The target is a lipoyl-binding domain-containing protein from Bacillaceae.

Target sequence: MFEEMITSPYQGIVHEVLISEETRIYEWEPLFLIKDEAGELFPVKMGVSGEIQSLEVEKGDTVIPGMVLAFVKEELVISACD

Starting nanobody, numbered sequentially along the chain: DVQLVESGGGVVQPGGSLRLSCVASGYTFSIHLWGWYRQAPGKEREKVAHINLFGRARYADSAKGRFTISRDESKNTVYLQMNSLRPEDTAAYYCRANLLGHIENYWGQGTLVTVSS

Predicted starting complex, target first:
Amino acid sequence: MFEEMITSPYQGIVHEVLISEETRIYEWEPLFLIKDEAGELFPVKMGVSGEIQSLEVEKGDTVIPGMVLAFVKEELVISACD
Amino acid sequence: DVQLVESGGGVVQPGGSLRLSCVASGYTFSIHLWGWYRQAPGKEREKVAHINLFGRARYADSAKGRFTISRDESKNTVYLQMNSLRPEDTAAYYCRANLLGHIENYWGQGTLVTVSS
């Protein structure tokens, strides 16, 4: 039940999808490249690690801020404290 | 605000089929993701399927090959076609809608599906 949404903070076109379904991601790794109207590329990153459950977009899709790009099952980090 | 109303539940024999419907009303133009979830008695609610604004559908492993989510944009309606039903599919089924830029979800009140041999 711990699915998180990876959302775009940018308006643009999906230039590249850097991840695959059922693969692991690590905190702050680039997940998507979004190309804006000026042709600049912006990486989408997220401060979670876990396993990609589904990809919602493909290269060439138009996205706007807040749009879901993927779902990830977040791994809970359990602190080993006494 | 968005309101969701599910329908189409009922009692069916194993191997049977049902088609669930969920009609949305209110400010539906901002809905970018539709989902179907279910909750069996004594269990946690689980995702069955979702469909995004591009028309791409994704399914839980338990639903793959048997269930199909679809959308009729002209009717603000999302469907779940359930085939080859099994007793373990018995649950209350809920429609979910996510608005653009919202983490919070809208849920229907549910429709009951009972598969009994």

All structures and binding effects here are computed predictions rather than measurements.

## Round 1: Asn52 and Asn105

What happens when the nanobody changes asparagine 52 to lysine and asparagine 105 to methionine? Asn52 hydrogen-bonds to the backbone and side chain of target Glu56, while Asn105 only grazes target Met5.

Prediction: The pair ranks worse than the starting design, which remains the baseline. No reliable binding pose emerges. Losing Asn52's hydrogen bonds is a plausible cause, though neither replacement is tested alone.

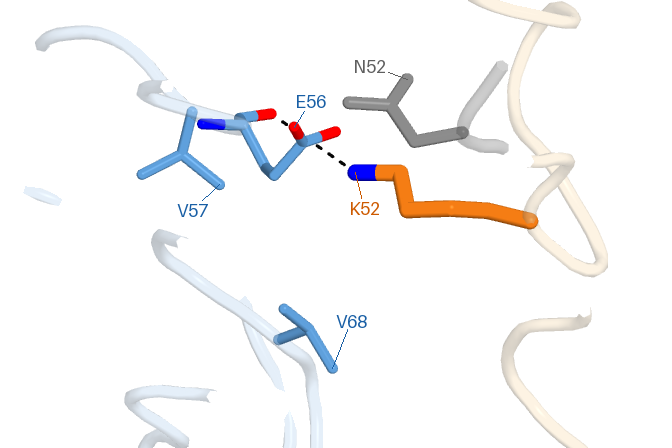
Asparagine 52 to lysine, with the old side chain gray, the new one orange, and target Glu56, Val57 and Val68 blue. These views use one predicted model apiece and draw its polar contacts as dashes; the text goes by what most predictions agree on, which may be fewer bonds.

## Round 2: Arg56 and Arg58

How about arginine 56 to tyrosine with arginine 58 to tryptophan? Arg56 forms salt bridges with target Glu58 and Asp61, and Arg58 with target Glu21. Both also hydrogen-bond to the target's backbone.

Prediction: Predicted affinity decreases, and the nanobody's placement becomes uncertain. Neutral aromatic rings cannot form salt bridges, so they probably suit this acidic patch less well.

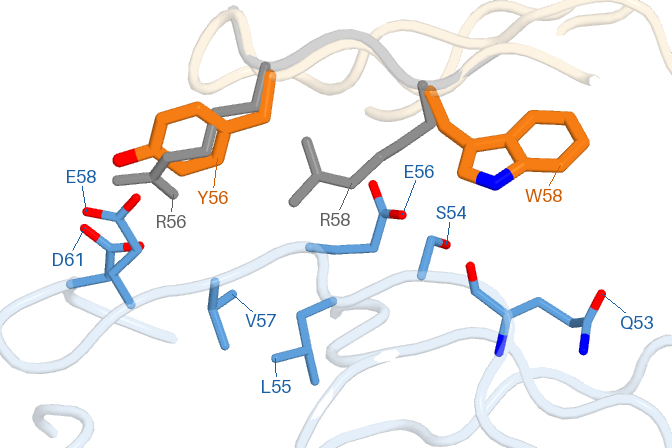
Arginine 56 to tyrosine and arginine 58 to tryptophan, overlaid on the baseline pose near target Leu55, Glu56, Glu58 and Asp61.

## Round 3: Arg58

Does changing only arginine 58 to histidine matter? Besides pairing with target Glu21, Arg58 rests against target Ser54 and hydrogen-bonds to the backbone of target Leu55.

Prediction: The ranking hardly moves, so the baseline stays. His58 gives up the salt bridge but keeps the other contacts, suggesting that a positive charge is dispensable here.

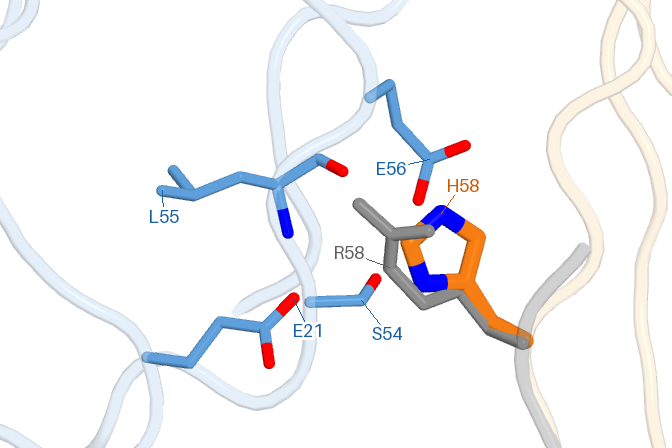
Arginine 58 to histidine, beside target Glu21, Ser54, Leu55 and Glu56.

## Round 4: Trp34 and Leu100

What follows from tryptophan 34 to methionine plus leucine 100 to isoleucine? Trp34 has no consistent contact with the target, while Leu100, in the CDR3 loop, lies against target Ile64 and Met67.

Prediction: This variant comes out about level and is not kept. Met34 still makes no lasting contact, and Ile100 holds the same hydrophobic partners while adding target Gly66. Losses elsewhere may offset that: binder His50 leaves target Phe71, and binder Arg56 loses its hydrogen bond to the target's backbone.

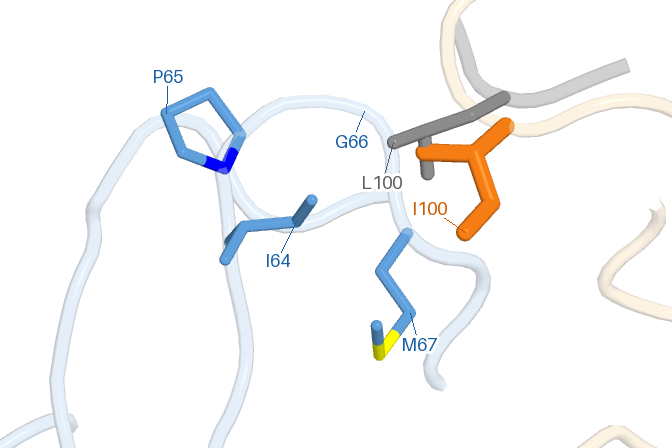
Leucine 100 to isoleucine, with target Ile64, Pro65, Gly66 and Met67.

## Round 5: Asn52, Arg56 and Leu100

What if asparagine 52 to histidine, arginine 56 to histidine and leucine 100 to glutamine come together? Asn52 and Arg56 engage the target's acidic stretch from Glu56 to Asp61, and Leu100 covers target Ile64 and Met67.

Prediction: The trio comes out behind in the prediction, without a dependable pose. Disturbed hydrogen bonds, lost charge or a polar amide on a greasy patch could each contribute.

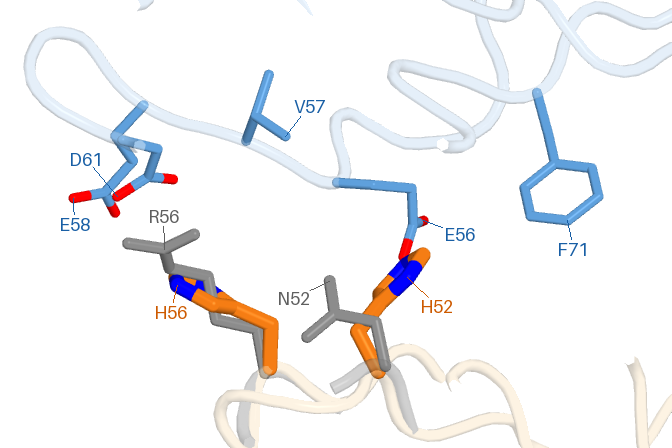
Arginine 56 to histidine and asparagine 52 to histidine, overlaid on the baseline pose near target Glu56, Glu58 and Asp61.

## Round 6: Asn52

What does asparagine 52 to tyrosine do by itself? The small amide of Asn52, in CDR2, is a hydrogen-bonding partner of target Glu56.

Prediction: It ranks worse, and the new contacts cannot be read with confidence. A bulky ring probably cannot reproduce the short-range geometry that asparagine offers.

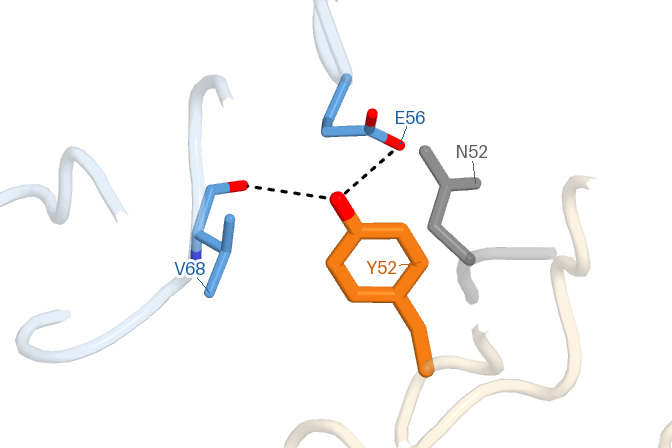
Asparagine 52 to tyrosine, with target Glu56 and Val68.

## Round 7: Phe54 and Asn98

How do phenylalanine 54 to methionine and asparagine 98 to glutamine fare? Phe54 leans on target Asp61 and Met67, while Asn98 just brushes target Met5.

Prediction: Predicted affinity decreases, with no clear docking arrangement. Both new side chains are more flexible and may fit less snugly, but their effects cannot be separated.

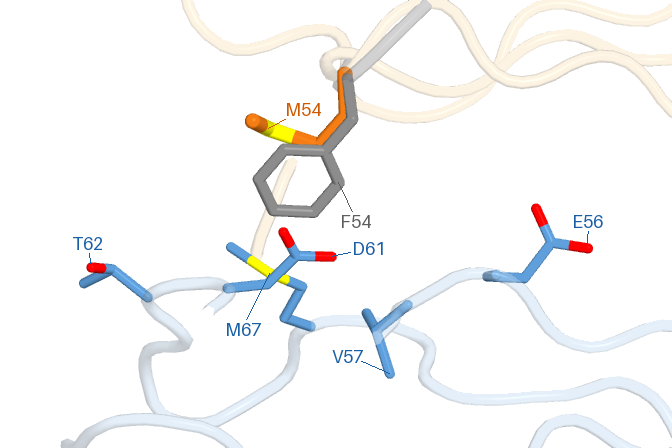
Phenylalanine 54 to methionine, overlaid on the baseline pose near target Val57, Asp61 and Met67.

## Round 8: Phe54 and Arg96

And phenylalanine 54 to lysine, paired with arginine 96 to isoleucine? This replaces the ring lying on target Asp61 and Met67, along with an arginine that scarcely reaches target Met5.

Prediction: The result is roughly a tie, leaving the baseline in place. The pose shifts, Lys54 forms a salt bridge with target Glu58, and Ile96 stays marginal. Binder Arg56 gains target Glu21 and binder Leu33 gains target Glu56 and Val68, but binder Asn52 and Arg56 lose their hydrogen bonds to the target's backbone. The gains and losses appear to cancel.

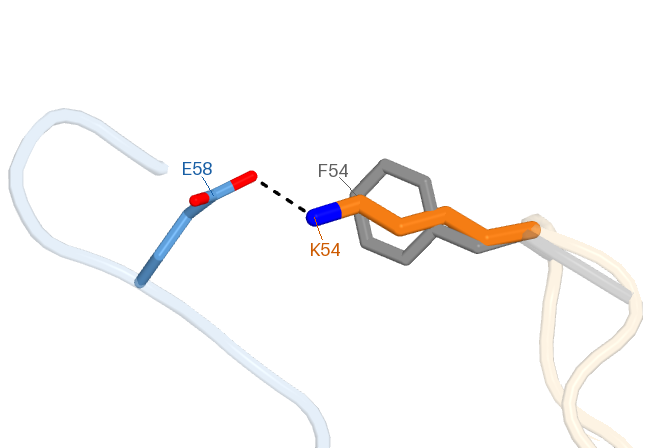
Phenylalanine 54 to lysine near target Glu58, with the old binder overlaid on the new pose.

## Round 9: Asn98

What comes of asparagine 98 to aspartate? Asn98, in CDR3, makes only glancing contact with target Met5.

Prediction: Predicted affinity increases, and Asp98 joins the baseline. It settles more closely against target Met5. Aspartate keeps asparagine's shape and adds a negative charge, but contact with methionine does not explain why that charge would help.

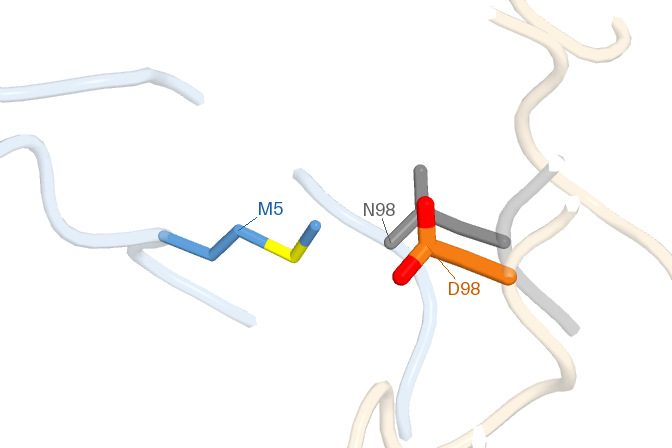
Asparagine 98 to aspartate, next to target Met5.

## Round 10: Arg56 and Leu100

Where do arginine 56 to valine and leucine 100 to phenylalanine lead? Arg56 pairs with target Glu58 and Asp61, and Leu100 sits on target Ile64 and Met67.

Prediction: The variant ranks far worse and cannot be placed reliably. Valine has neither the reach nor the charge for those salt bridges, and phenylalanine may crowd the hydrophobic patch. Either could be responsible.

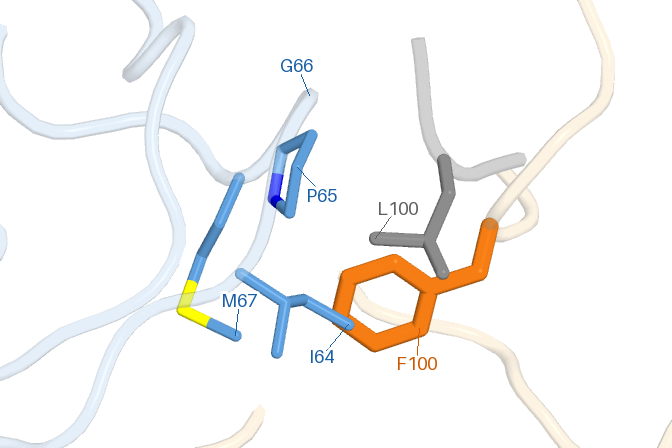
Leucine 100 to phenylalanine, overlaid on the baseline pose near target Ile64, Pro65, Gly66 and Met67.

## Round 11: Asp98

How does aspartate 98 to phenylalanine compare? Asp98 currently nestles against target Met5.

Prediction: Phenylalanine comes out behind in the prediction, so Asp98 stays. The ring still meets target Met5, and binder His32 and Leu33 even gain contacts, while binder Phe54 loses target Val57. These changes give no clear explanation, but they show that added contact need not improve a design.

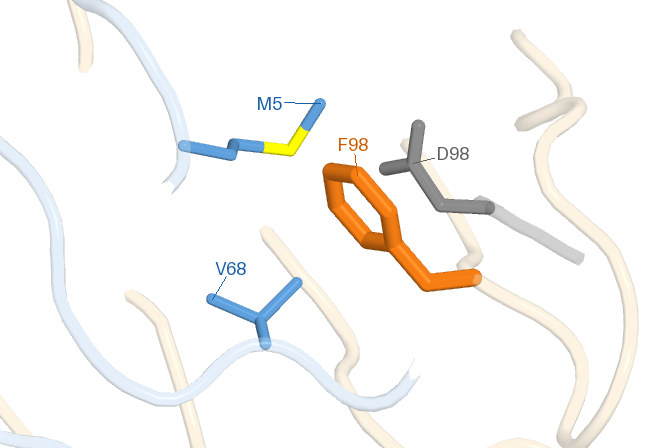
Aspartate 98 to phenylalanine, with target Met5 and Val68.

## Round 12: Leu33, Phe54 and Arg58

What about leucine 33 to alanine, phenylalanine 54 to tyrosine and arginine 58 to histidine? Leu33 touches target Phe71, Phe54 covers target Val57, Asp61 and Met67, and Arg58 engages target Glu21, Ser54 and Leu55.

Prediction: Together they rank worse, leaving the pose unresolved. Since His58 alone is neutral in round 3, suspicion falls on alanine's smaller surface or tyrosine's extra hydroxyl.

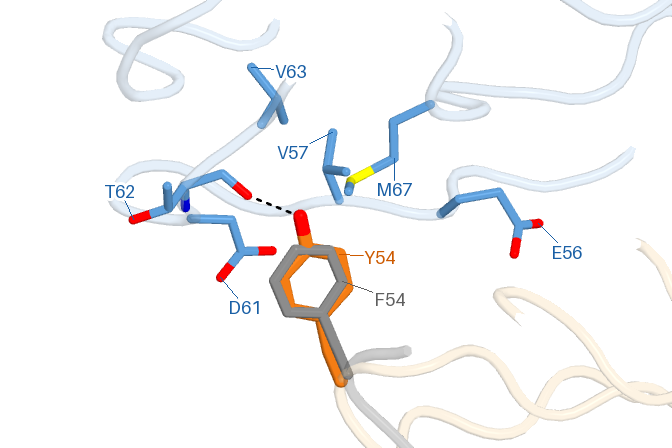
Phenylalanine 54 to tyrosine, near target Val57, Asp61 and Met67.

## Round 13: Ile103

Does isoleucine 103 to glutamate make a difference? Ile103 sits in CDR3 without a regular partner on the target.

Prediction: Predicted affinity is essentially unchanged, and the baseline holds. Glu103 finds no partner either, which probably explains why so large a chemical change matters so little.

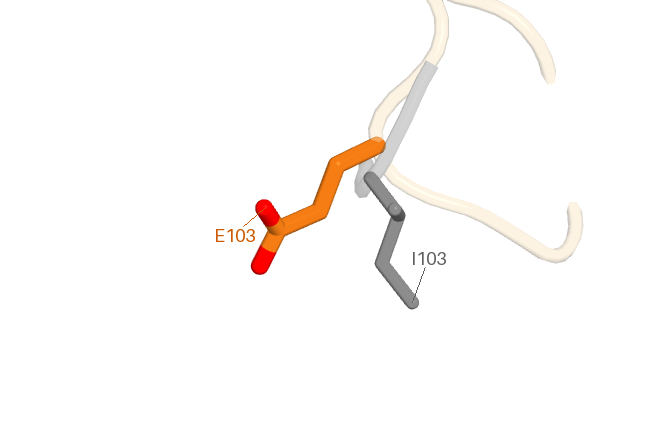
Isoleucine 103 to glutamate, with no target residue close enough to show.

## Round 14: Leu33

What is the effect of leucine 33 to isoleucine? Leu33, in CDR1, presses against target Phe71.

Prediction: The designs rank about equally, so the replacement is set aside. Ile33 keeps target Phe71 and adds target Val68, while binder His32 gains contact with target Met67 and a hydrogen bond to target Val68's backbone. Either isomer seems to fill the space adequately.

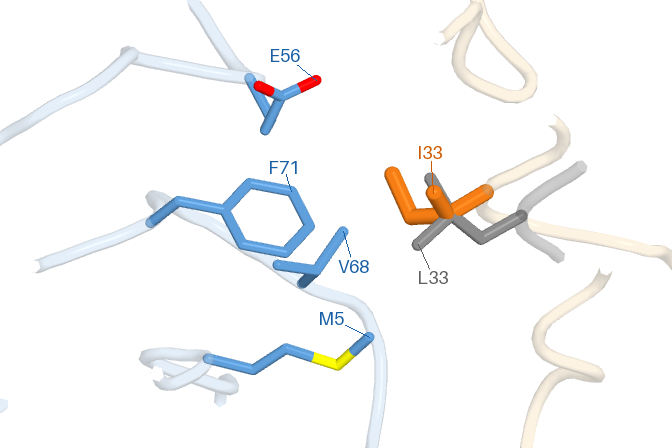
Leucine 33 to isoleucine, among target Met5, Glu56, Val68 and Phe71.

## Round 15: Asn52 and Arg58

How does the design respond to asparagine 52 to glutamate with arginine 58 to threonine? Asn52 hydrogen-bonds to target Glu56, and Arg58 reaches target Glu21, Ser54 and Leu55.

Prediction: Predicted affinity decreases sharply, and no trustworthy pose remains. Glu52 would put a negative charge beside target Glu56, making repulsion a likely factor. Threonine may also be too short to keep the contacts that arginine and histidine share.

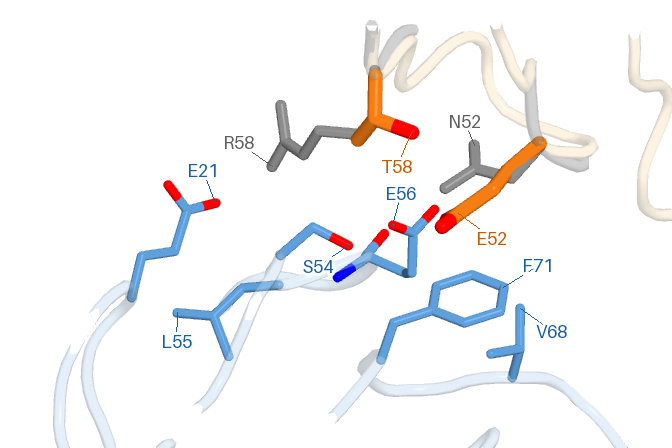
Arginine 58 to threonine and asparagine 52 to glutamate, overlaid on the baseline pose near target Glu21, Ser54, Leu55 and Glu56.

## Round 16: His32 and Leu53

What do histidine 32 to glutamine and leucine 53 to asparagine bring? His32 rests on target Val68, and Leu53 on target Met67.

Prediction: The pair comes out ahead in the prediction and enters the baseline. Gln32 hydrogen-bonds to the backbone of target Gly66 and Val68, while Asn53 only skims target Met67. The new hydrogen bonds may outweigh the lost packing, although neither replacement is isolated.

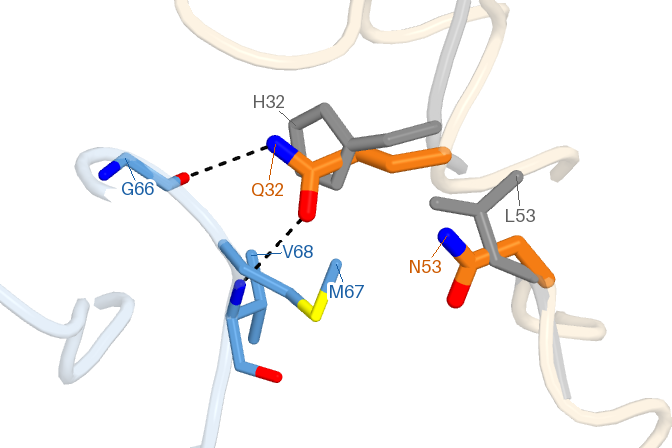
Histidine 32 to glutamine and leucine 53 to asparagine, with target Gly66, Met67 and Val68.

## Round 17: Leu33, Arg58 and Ile103

What happens on combining leucine 33 to isoleucine, arginine 58 to histidine and isoleucine 103 to glutamate? Leu33 meets target Phe71, Arg58 contacts target Glu21, Ser54 and Leu55, and Ile103 has no stable partner.

Prediction: The combination ranks better and is kept, although each replacement alone is neutral on an earlier baseline. His58 trades the salt bridge for a hydrogen bond to target Glu56, Ile33 stays on target Phe71, and Glu103 remains unengaged. Binder Gln32, Asp98 and Leu100 gain packing against target Val68, Met5 and Gly66, respectively. Small effects may be adding up, or they may depend on the newer baseline.

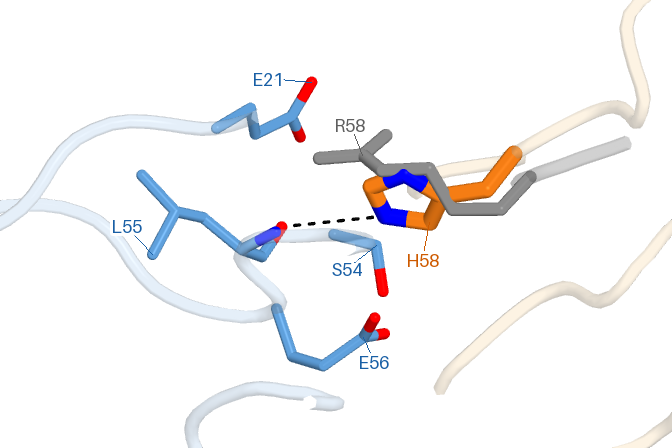
Arginine 58 to histidine, alongside target Glu21, Ser54, Leu55 and Glu56.

## What this target wants

The best design comes from round 17 and carries Gln32, Ile33, Asn53, His58, Asp98 and Glu103. It ranks far better than the start, and its predicted interface is moderately confident.

Final sequence: DVQLVESGGGVVQPGGSLRLSCVASGYTFSIQIWGWYRQAPGKEREKVAHINNFGRAHYADSAKGRFTISRDESKNTVYLQMNSLRPEDTAAYYCRADLLGHEENYWGQGTLVTVSS

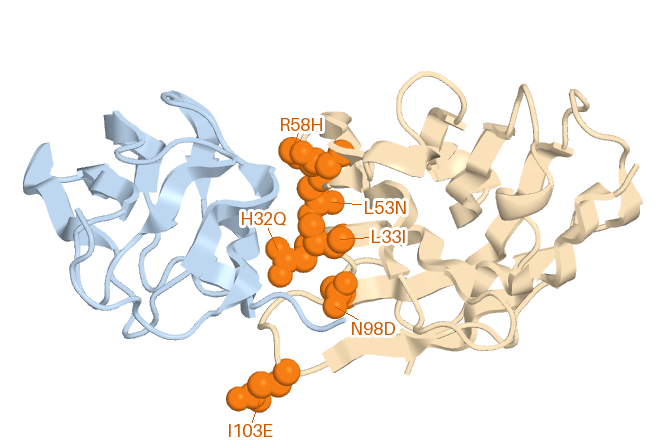
The final complex, with the target pale blue, the binder pale orange and the side chains that differ from the start as orange spheres.

The predictions favor a binder that meets the target's acidic loop with hydrogen bonds and well-placed positive charge. Binder His50, Asn52 and His58 gather around target Glu56, while binder Arg56 pairs with target Glu58 and Asp61. Separately, binder Lys47 forms a salt bridge with target Glu3.

On the target's hydrophobic surface, they favor isoleucine or leucine at binder positions 33 and 100, facing target Phe71 and the target's Ile64 to Met67 stretch, respectively. Binder Phe54 covers target Val57 and Met67, though lysine is tolerated there alongside Ile96 in a shifted pose. At binder position 98, aspartate is preferred to asparagine or phenylalanine. Binder Gln32, introduced together with Asn53, supplies an amide that reaches the target's backbone.

The predictions argue most against replacing binder Asn52 or Arg56. Every variant that does so ranks worse, although only tyrosine at 52 is tested alone. Avoid bulk or charge at 52, and keep a long, positively charged side chain at 56.